Designing a minibinder against dihydrofolate reductase type 5

This site on bacterial dihydrofolate reductase type 5 poses a problem of mixed chemistry. Aliphatic and aromatic side chains lie across a helix and neighbouring strands, interspersed with charged and polar groups. A binder has to cover the oily parts without stranding the polar ones away from water.

Target sequence: MKVSLMAAKAKNGVIGCGPHIPWSAKGEQLLFKALTYNQWLLVGRKTFESMGALPNRKYAVVTRSAWTADNDNVIVFPSIEEAMYGLAELTDHVIVSGGGEIYRETLPMASTLHISTIDIEPEGDVFFPNIPNTFEVVFEQHFSSNINYCYQIWQKG

Starting binder, 86 residues: SKEEKKAKKLQKEAEKYEKELKKLIEEVKKGEDKKKVMEKLLILLRKVIELMMEAIKVDKKVTKKVRKLLEAVKKVVIKVEEALEQ

Co-folded model of the target and the binder:
């Protein structure tokens, strides 16, 4: 099973401040919407509740708590390890969509990263993990918006 | 060579997606349902990004063509999304 990470981060590595994303860059979410269409997503419960379920996606939601989703396209797992074992029977490709703990634990498994860097340095307490030097940027494109951002594809060498 | 055949295949795919984009632009101009056109545009954008990931492994010339296509598709997606928010 191929593992890709997809994230938007600030220049200082921040991806959240508590339960909130501390920016709104218009158009940046279109890359996420396009790349995740008809794909399996791996997310933590808090991130899933924050982003909501989009149509035409399937979600593996990780939580330790007794939690259920009112959505037929959601499967709940008690851990990332169990989610990865379950997903390997369902798909050949999973897109990890956050949050910080989920990114950190899944980054060693990933072959491809889709990273948007937002031209802002907000205060925050949730960070995208340091990208190992085994990954190289193979594509980069700058986009202008209310807050500029740079989209990069990283591949493991 | 295998690389030349792969590059030609990828170039033909890029041309196909270019035609698809032009068709979708015409559908917007004709007043087609913007929500339905947006769904087709998002699928096209994903296909172009996937094509980019293949192109960067094979050929710089095809990669340059696909980069221009990605920019074009994304611009149209943004414009249609803005129209839907009105």
């Amino acid at each position: 099973m191929k593992v890709s990470l997809m994230a938007a981060k600030a220049k200082n590595g921040v991806i959240g401040c508590g339960p909130h994303i501390p920016w709104s860059a218009k158009g940046e979410q279109l890359l996420f919407k396009a790349l995740t269409y008809n794909q399996w997503l791996l997310v933590g419960r808090k991130t899933f509740e924050s982003m909501g379920a989009l149509p035409n996606r399937k979600y593996a939601v990780v939580t330790r708590s007794a939690w259920t989703a009112d959505n037929d396209n959601v499967i709940v797992f008690p851990s990332i390890e169990e989610a990865m074992y379950g997903l390997a029977e369902l798909t050949d490709h999973v897109i990890v969509s956050g949050g910080g703990e989920i990114y950190r634990e899944t980054l060693p498994m990933a072959s491809t990263l889709h990273i948007s860097t937002i031209d802002i340095e907000p205060e925050g307490d949730v960070f995208f993990p340091n990208i190992p030097n085994t990954f190289e940027v193979v594509f980069e494109q700058h986009f202008s918006s209310n807050i500029n951002y740079c989209y990069q594809i990283w591949q493991k060498g | 060579s295998k690389e030349e055949k792969k590059a030609k295949k990828l170039q033909k795919e890029a041309e196909k997606y270019e035609k698809e984009l032009k068709k979708l632009i015409e559908e917007v101009k004709k007043g087609e349902d913007k929500k339905k056109v947006m769904e087709k545009l998002l699928i096209l954008l994903r296909k172009v990004i996937e094509l980019m990931m293949e192109a960067i492994k094979v050929d710089k010339k095809v990669t340059k063509k696909v980069r221009k296509l990605l920019e074009a598709v994304k611009k149209v997606v943004i414009k249609v999304e803005e129209a839907l928010e009105q």

The binder meets the target through its second and third helices. All structures and outcomes here are computed, not measured in the lab. Each variant is compared with the parent sequence, meaning the best design so far.

Weaker or stronger: the binder with L42G? Weaker, in the prediction, so the edit is dropped. L42, on binder helix 2, rests against target K33 and A34, whereas glycine only grazes A34. Binder R46 also loses target L35, though binder I56 gains target F139. Glycine removes nonpolar surface and tends to loosen helices, and either effect could explain the decline.

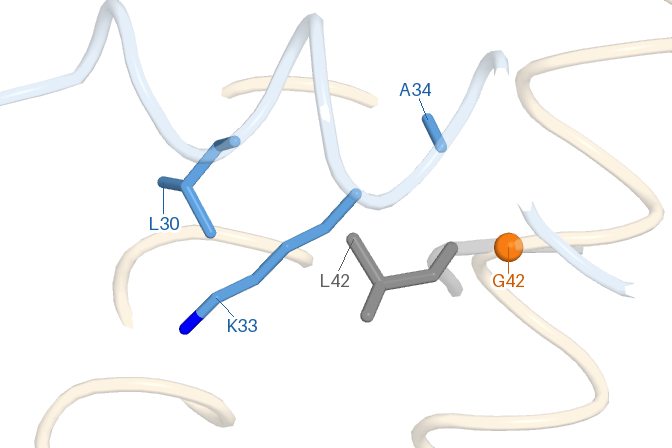
L42G beside target L30, K33 and A34, with the old side chain in gray, the new in orange and target residues in blue. These views use one predicted model apiece and draw its polar contacts as dashes; only those that persist from model to model count as bonds in the text.

Is K29I+M53E+E71S+E81L an improvement over the parent sequence? No, it is predicted to be a large step backward, with no reliable bound structure. In the parent, M53 on helix 2 lies against target I153, while E81 on helix 3 touches target L30 and pairs with K33. Binder E71 only brushes the target, and K29 has no lasting contact. Placing a charge beside an isoleucine is a plausible cost, but no edit is isolated.

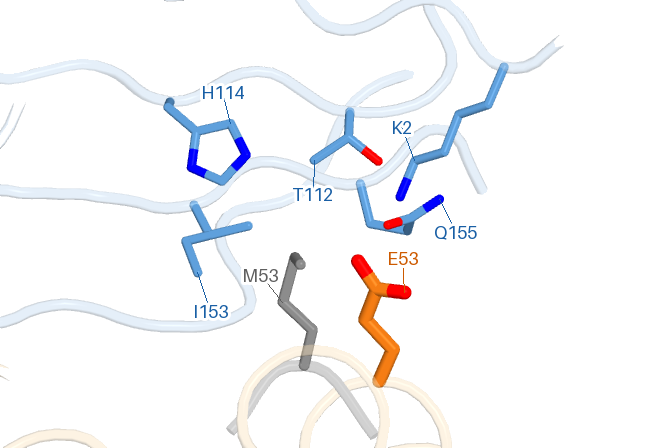
M53E with target K2, T112, H114, I153 and Q155.

Is M53H bad news for binding? Yes, predicted binding suffers. Histidine keeps the contact with target I153 and adds V138, while binder R46 gains a hydrogen bond to the backbone of target Y37 and binder I78 reaches target G27. Added contacts therefore need not mean a better design. A rigid, polar ring may suit these nonpolar strand residues less well than flexible methionine does.

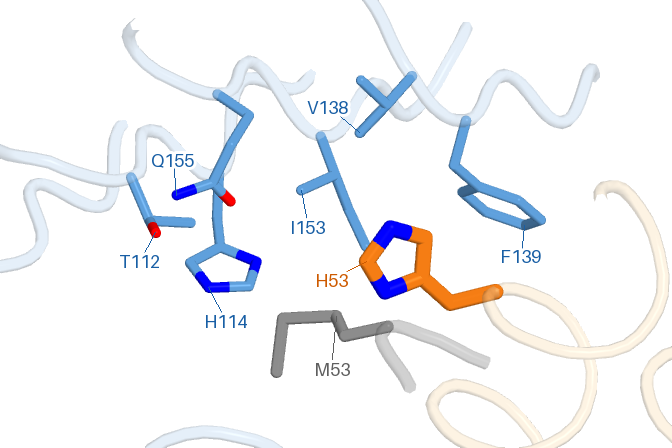
M53H among target H114, V138, F139 and I153.

Does L45I+E71S make the binder weaker or stronger? Neither, by prediction, and the parent stays. On helix 2, isoleucine covers target A34 as leucine does, a reasonable result for a side chain of equal size. On helix 3, S71 turns a glancing contact with target Q141 into a hydrogen bond, while binder E81 loses target L30. Together these changes bring no net gain.

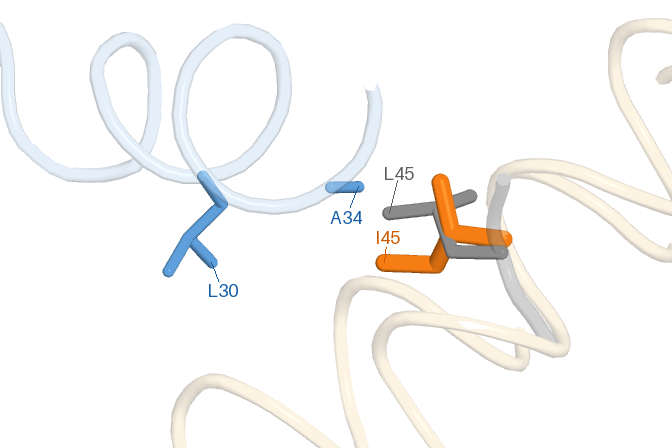
L45I near target L30 and A34.

Does L42F+R46P+M53L+K57Q improve on the parent sequence? No, it is a computed step backward. All these edits lie on helix 2. F42 adds target Y37 to its contacts, but P46 gives up arginine's hold on target A34 and L35. L53 leaves target I153 and merely skims V138, and Q57 loses a faint touch on target Q155. The lost packing and proline's tendency to disrupt helices are both possible causes.

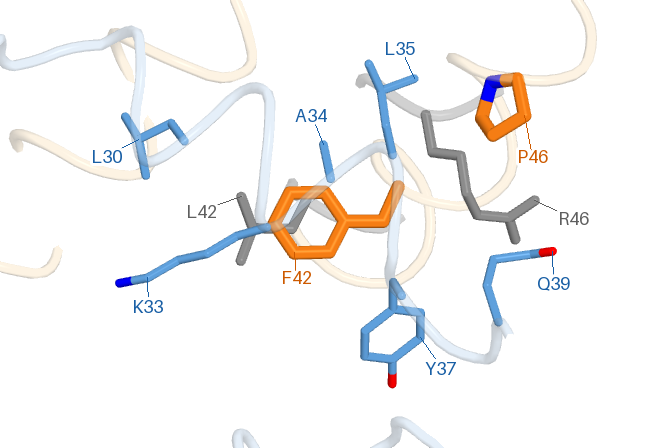
L42F and R46P with target K33, A34, L35 and Y37.

Is I43S bad news for binding? No, the predicted effect is neutral, and the parent is kept. I43 on helix 2 leans on Y37 in a target loop, and the small, polar serine makes no lasting contact. This piece of nonpolar packing appears dispensable.

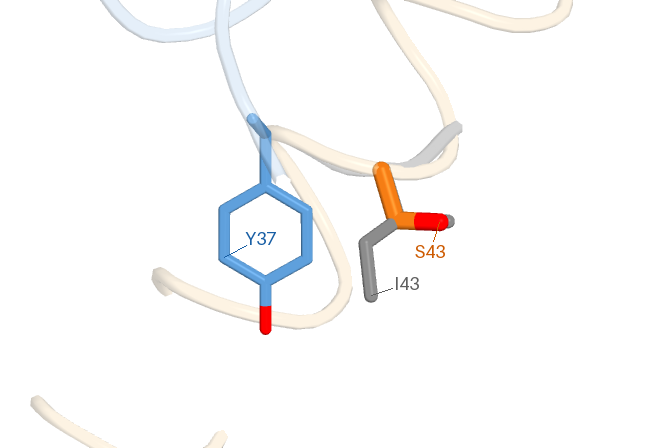
I43S next to target Y37.

Weaker or stronger: the binder with K9R+E81S? Neither, as modelled, so the parent stands. Position 9 on helix 1 stays clear of the target. S81 still meets target L30 but cannot form glutamate's salt bridge with target K33. That ion pair seems to add little, perhaps because water competes well for exposed charges.

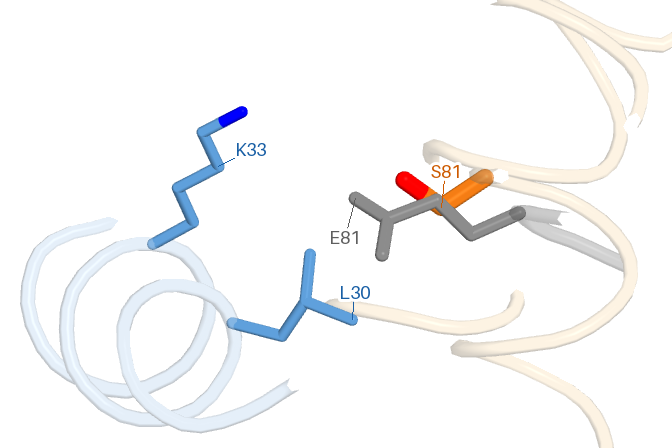
E81S with target L30 and K33.

Is E39P+R46M an improvement over the parent sequence? No, it is predicted to be far worse, and no dependable pose emerges. In the parent, E39 just reaches target Y37, and R46 lies across target A34 and L35. Proline lacks the backbone hydrogen-bond donor that helix 2 would normally use, and methionine removes arginine's charged tip. Either edit could be responsible.

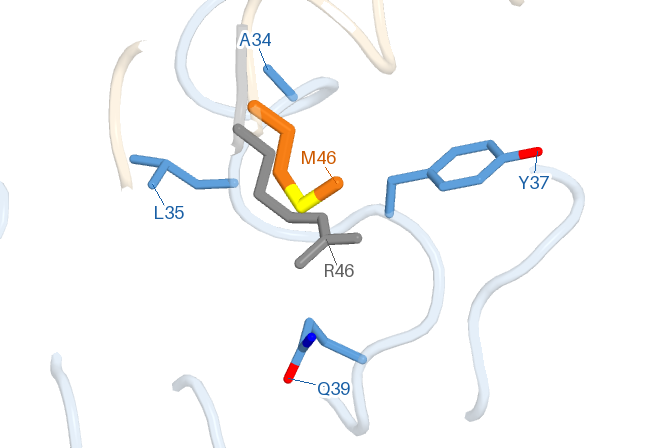
R46M near target A34, L35, Y37 and Q39.

Does E39Y+L45F+R67D+E71Y spell trouble for binding? Yes, predicted binding suffers greatly, and the binder cannot be placed with confidence. In the parent, R67 on helix 3 lies on target F139 and hydrogen-bonds to the backbone of E140. Short, acidic aspartate is ill suited to either job. Phenylalanine at 45 might also crowd target A34, and the tyrosines add bulk where contact was light. The effects cannot be separated.

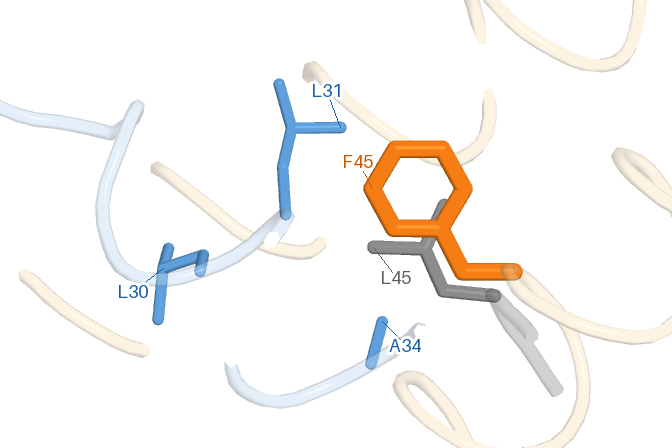
L45F beside target L30, L31 and A34.

Is the binder weaker or stronger with V66A+E81D? Stronger, by prediction, and this variant becomes the parent sequence. Both edits are on helix 3. Position 66 has no lasting target contact before or after, and the shorter D81 stays on target L30 while giving up the salt bridge to K33. The contacts do not explain the gain, though they again suggest that this ion pair is optional.

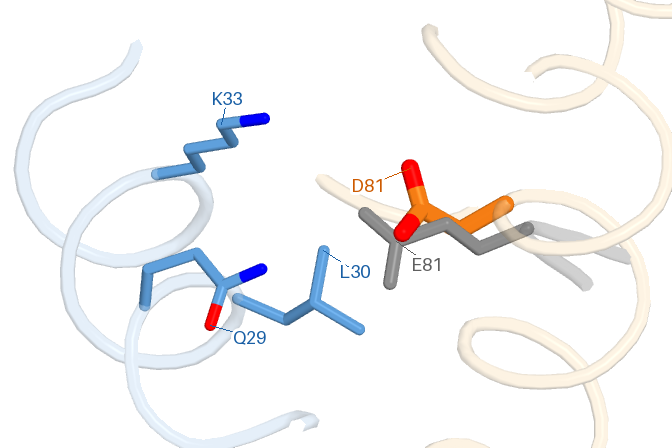
E81D with target Q29, L30 and K33.

Is L42K+I43F+K57M+V77T an advance on the parent sequence? No, the prediction is a severe setback, with no trustworthy bound arrangement. The edits put a charge where L42 meets target K33 and A34, and a hydroxyl where V77 on helix 3 meets target L30. They also alter the contact with target Y37 at 43 and the faint one with Q155 at 57. Making nonpolar contacts polar is a likely cost, though no single edit can be blamed.

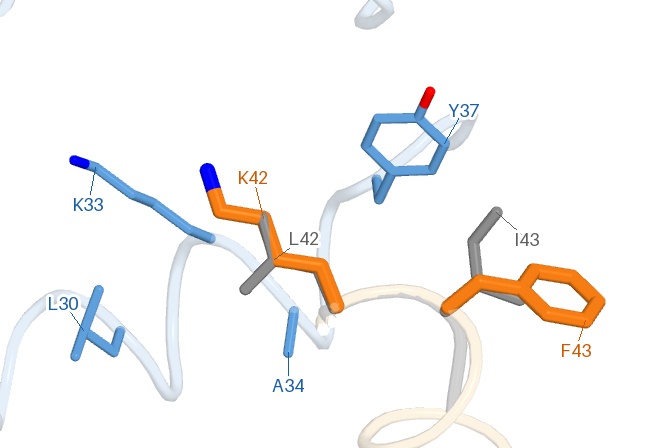
L42K and I43F, with the variant laid onto the earlier design's pose, beside target L30, K33, A34 and Y37.

Is E39Q+I49V bad news for binding? Yes, computed binding falls, and the parent remains. Q39 brushes target N56 as well as Y37, and V49, in the middle of helix 2, still touches target L35. The contacts change too little to settle the cause. Valine, one carbon smaller than isoleucine, may fill the space against L35 less completely.

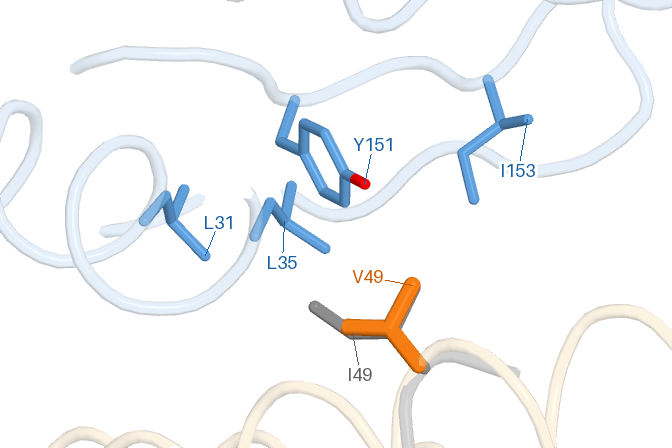
I49V among target L31, L35, Y151 and I153.

Weaker or stronger: the binder with K47E+T63V+K74M+E82D? Stronger, as modelled, and all these edits pass into the parent sequence. Positions 47 and 63 make no lasting target contact. On helix 3, M74 keeps lysine's packing against target L31 and F143 but loses its hydrogen bond to Y149. D82 only grazes target K26, with which E82 formed a salt bridge. Methionine offers similar reach without bringing a charge into oily surroundings, which may explain the gain, but it is not tested alone.

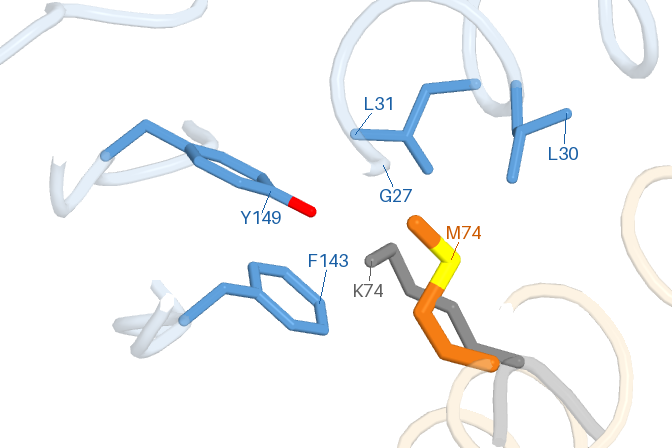
K74M with target L30, L31, F143 and Y149.

Is M74I+E85K an improvement over the parent sequence? No, it is a large predicted step backward. I74 keeps target F143 but no longer reaches L31, which both lysine and methionine contact. This suggests that length and shape matter here as well as hydrophobicity. Near the end of helix 3, K85 loses glutamate's light touch on target K26, and repulsion between the lysines may also contribute.

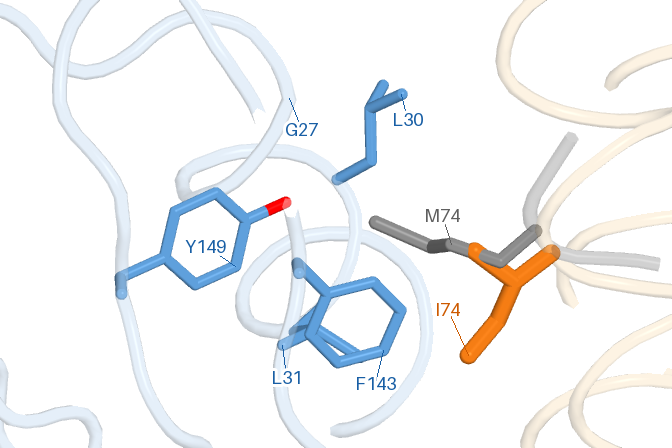
M74I with target L30, L31, F143 and Y149.

Does E39K+E71G hurt binding? No, the prediction is about level, and the parent is unchanged. In this parent, E39 rests on target Y37 and hydrogen-bonds to it, and lysine does the same despite its opposite charge. G71, like glutamate, only skims target Q141. Binder R67 gains a backbone hydrogen bond with Q141, while binder L42 loses target K33. Neither edited position seems to need its acid.

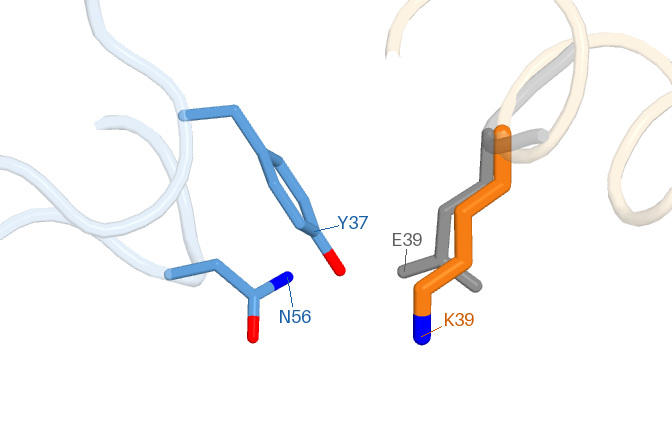
E39K near target Y37 and N56.

Does L42F+I78V leave the binder weaker or stronger? Neither, by prediction, so it is not adopted. F42 keeps target K33 and A34 and spreads onto L30 and Y37, while binder I49 gains target Y151. Position 78 on helix 3 makes only glancing contacts either way. A ring evidently can fit at 42, which suggests that the earlier decline with L42F owes more to its companion edits.

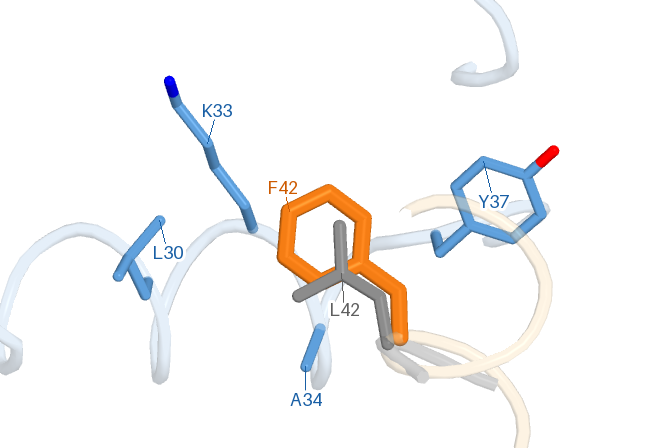
L42F with target L30, K33, A34 and Y37.

Does L70F improve on the parent sequence? Yes, it is a predicted improvement and becomes the new parent. L70 on helix 3 packs against target F139 alone. Phenylalanine keeps that contact and extends to target L31, Q141, F143 and Y151. This edit stands alone, so it earns the credit. Its broad ring probably fills an aromatic-lined space between the target's helix and strands that leucine leaves partly empty.

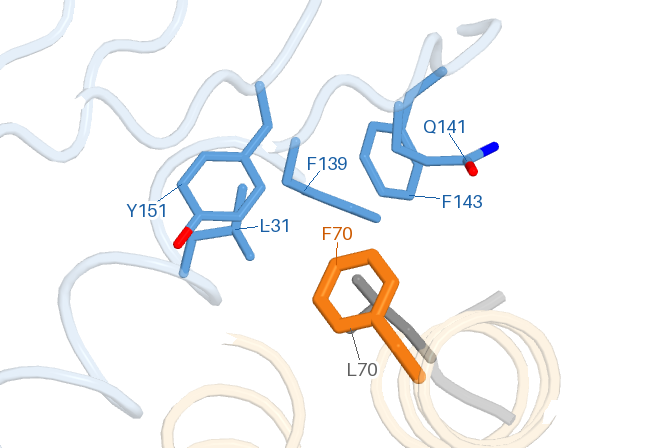
L70F among target L31, F139, Q141, F143 and Y151.

Is M38F+E71G bad news for binding? No, the predicted effect is neutral, and the parent stays. F38 on helix 2 reaches target L30, where methionine has no lasting contact, and binder I78 settles against L30 too. G71 gives up the packing on target Q141 seen in this parent, and binder E85 loses a salt bridge to target K26. These changes may offset one another, or each may matter little.

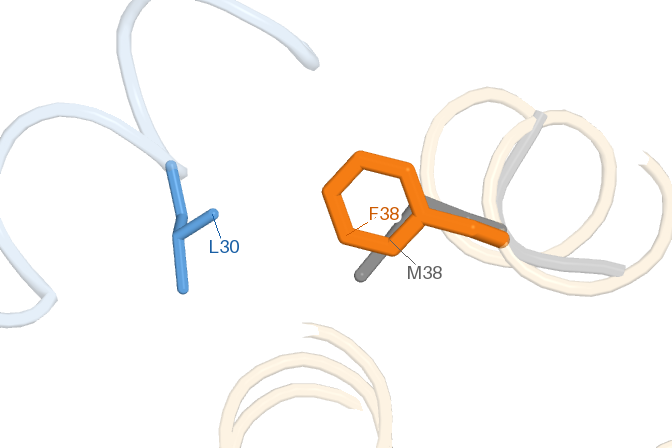
M38F beside target L30.

The best design overall carries K47E+T63V+V66A+L70F+K74M+E81D+E82D. It is predicted to bind far better than the starting binder, and its interface is modelled with confidence.

Final sequence: SKEEKKAKKLQKEAEKYEKELKKLIEEVKKGEDKKKVMEKLLILLREVIELMMEAIKVDKKVVKKARKLFEAVMKVVIKVDDALEQ

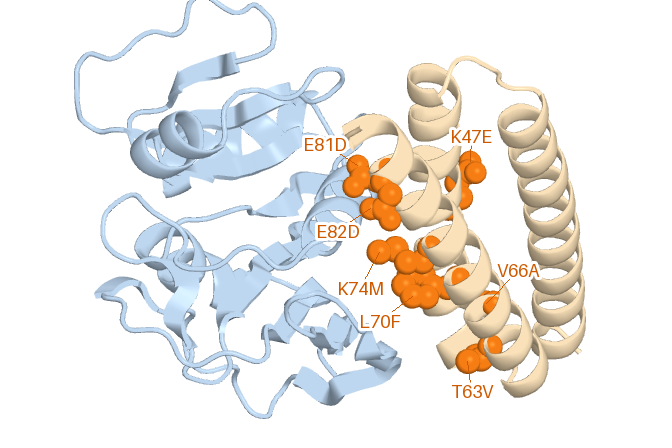
The whole final complex, with the target in pale blue, the binder in pale orange and side chains that differ from the start as orange spheres.

The predictions favor a binder that covers this target's nonpolar surface with well-fitted side chains. On binder helix 3, that means an aromatic ring at 70 among target L31, F139, F143 and Y151, and a long, unbranched residue such as methionine at 74, spanning target L31 and F143. The best design also keeps V77 on target L30, and R67 on target F139 and the E140 backbone, though neither is tested alone.

On binder helix 2, the predictions favor a sizeable hydrophobic residue at 42 against target K33 and A34, leucine or isoleucine at 45, isoleucine at 49 against target L35, and methionine at 53 against target I153. R46 is best retained, since both variants replacing it fare worse. M52 and I56, never edited, cover target F139 and V138.

Binder positions 39, 43, 71 and 81 tolerate some substitutions. The salt bridge to target K33 appears expendable, while binder D82 and E85 both pair with target K26 in the final model. The predictions argue against glycine at 42 and histidine at 53 and, less firmly because other edits accompany them, against proline in helix 2, new charges on nonpolar contacts, and shorter side chains at 49, 67 and 74.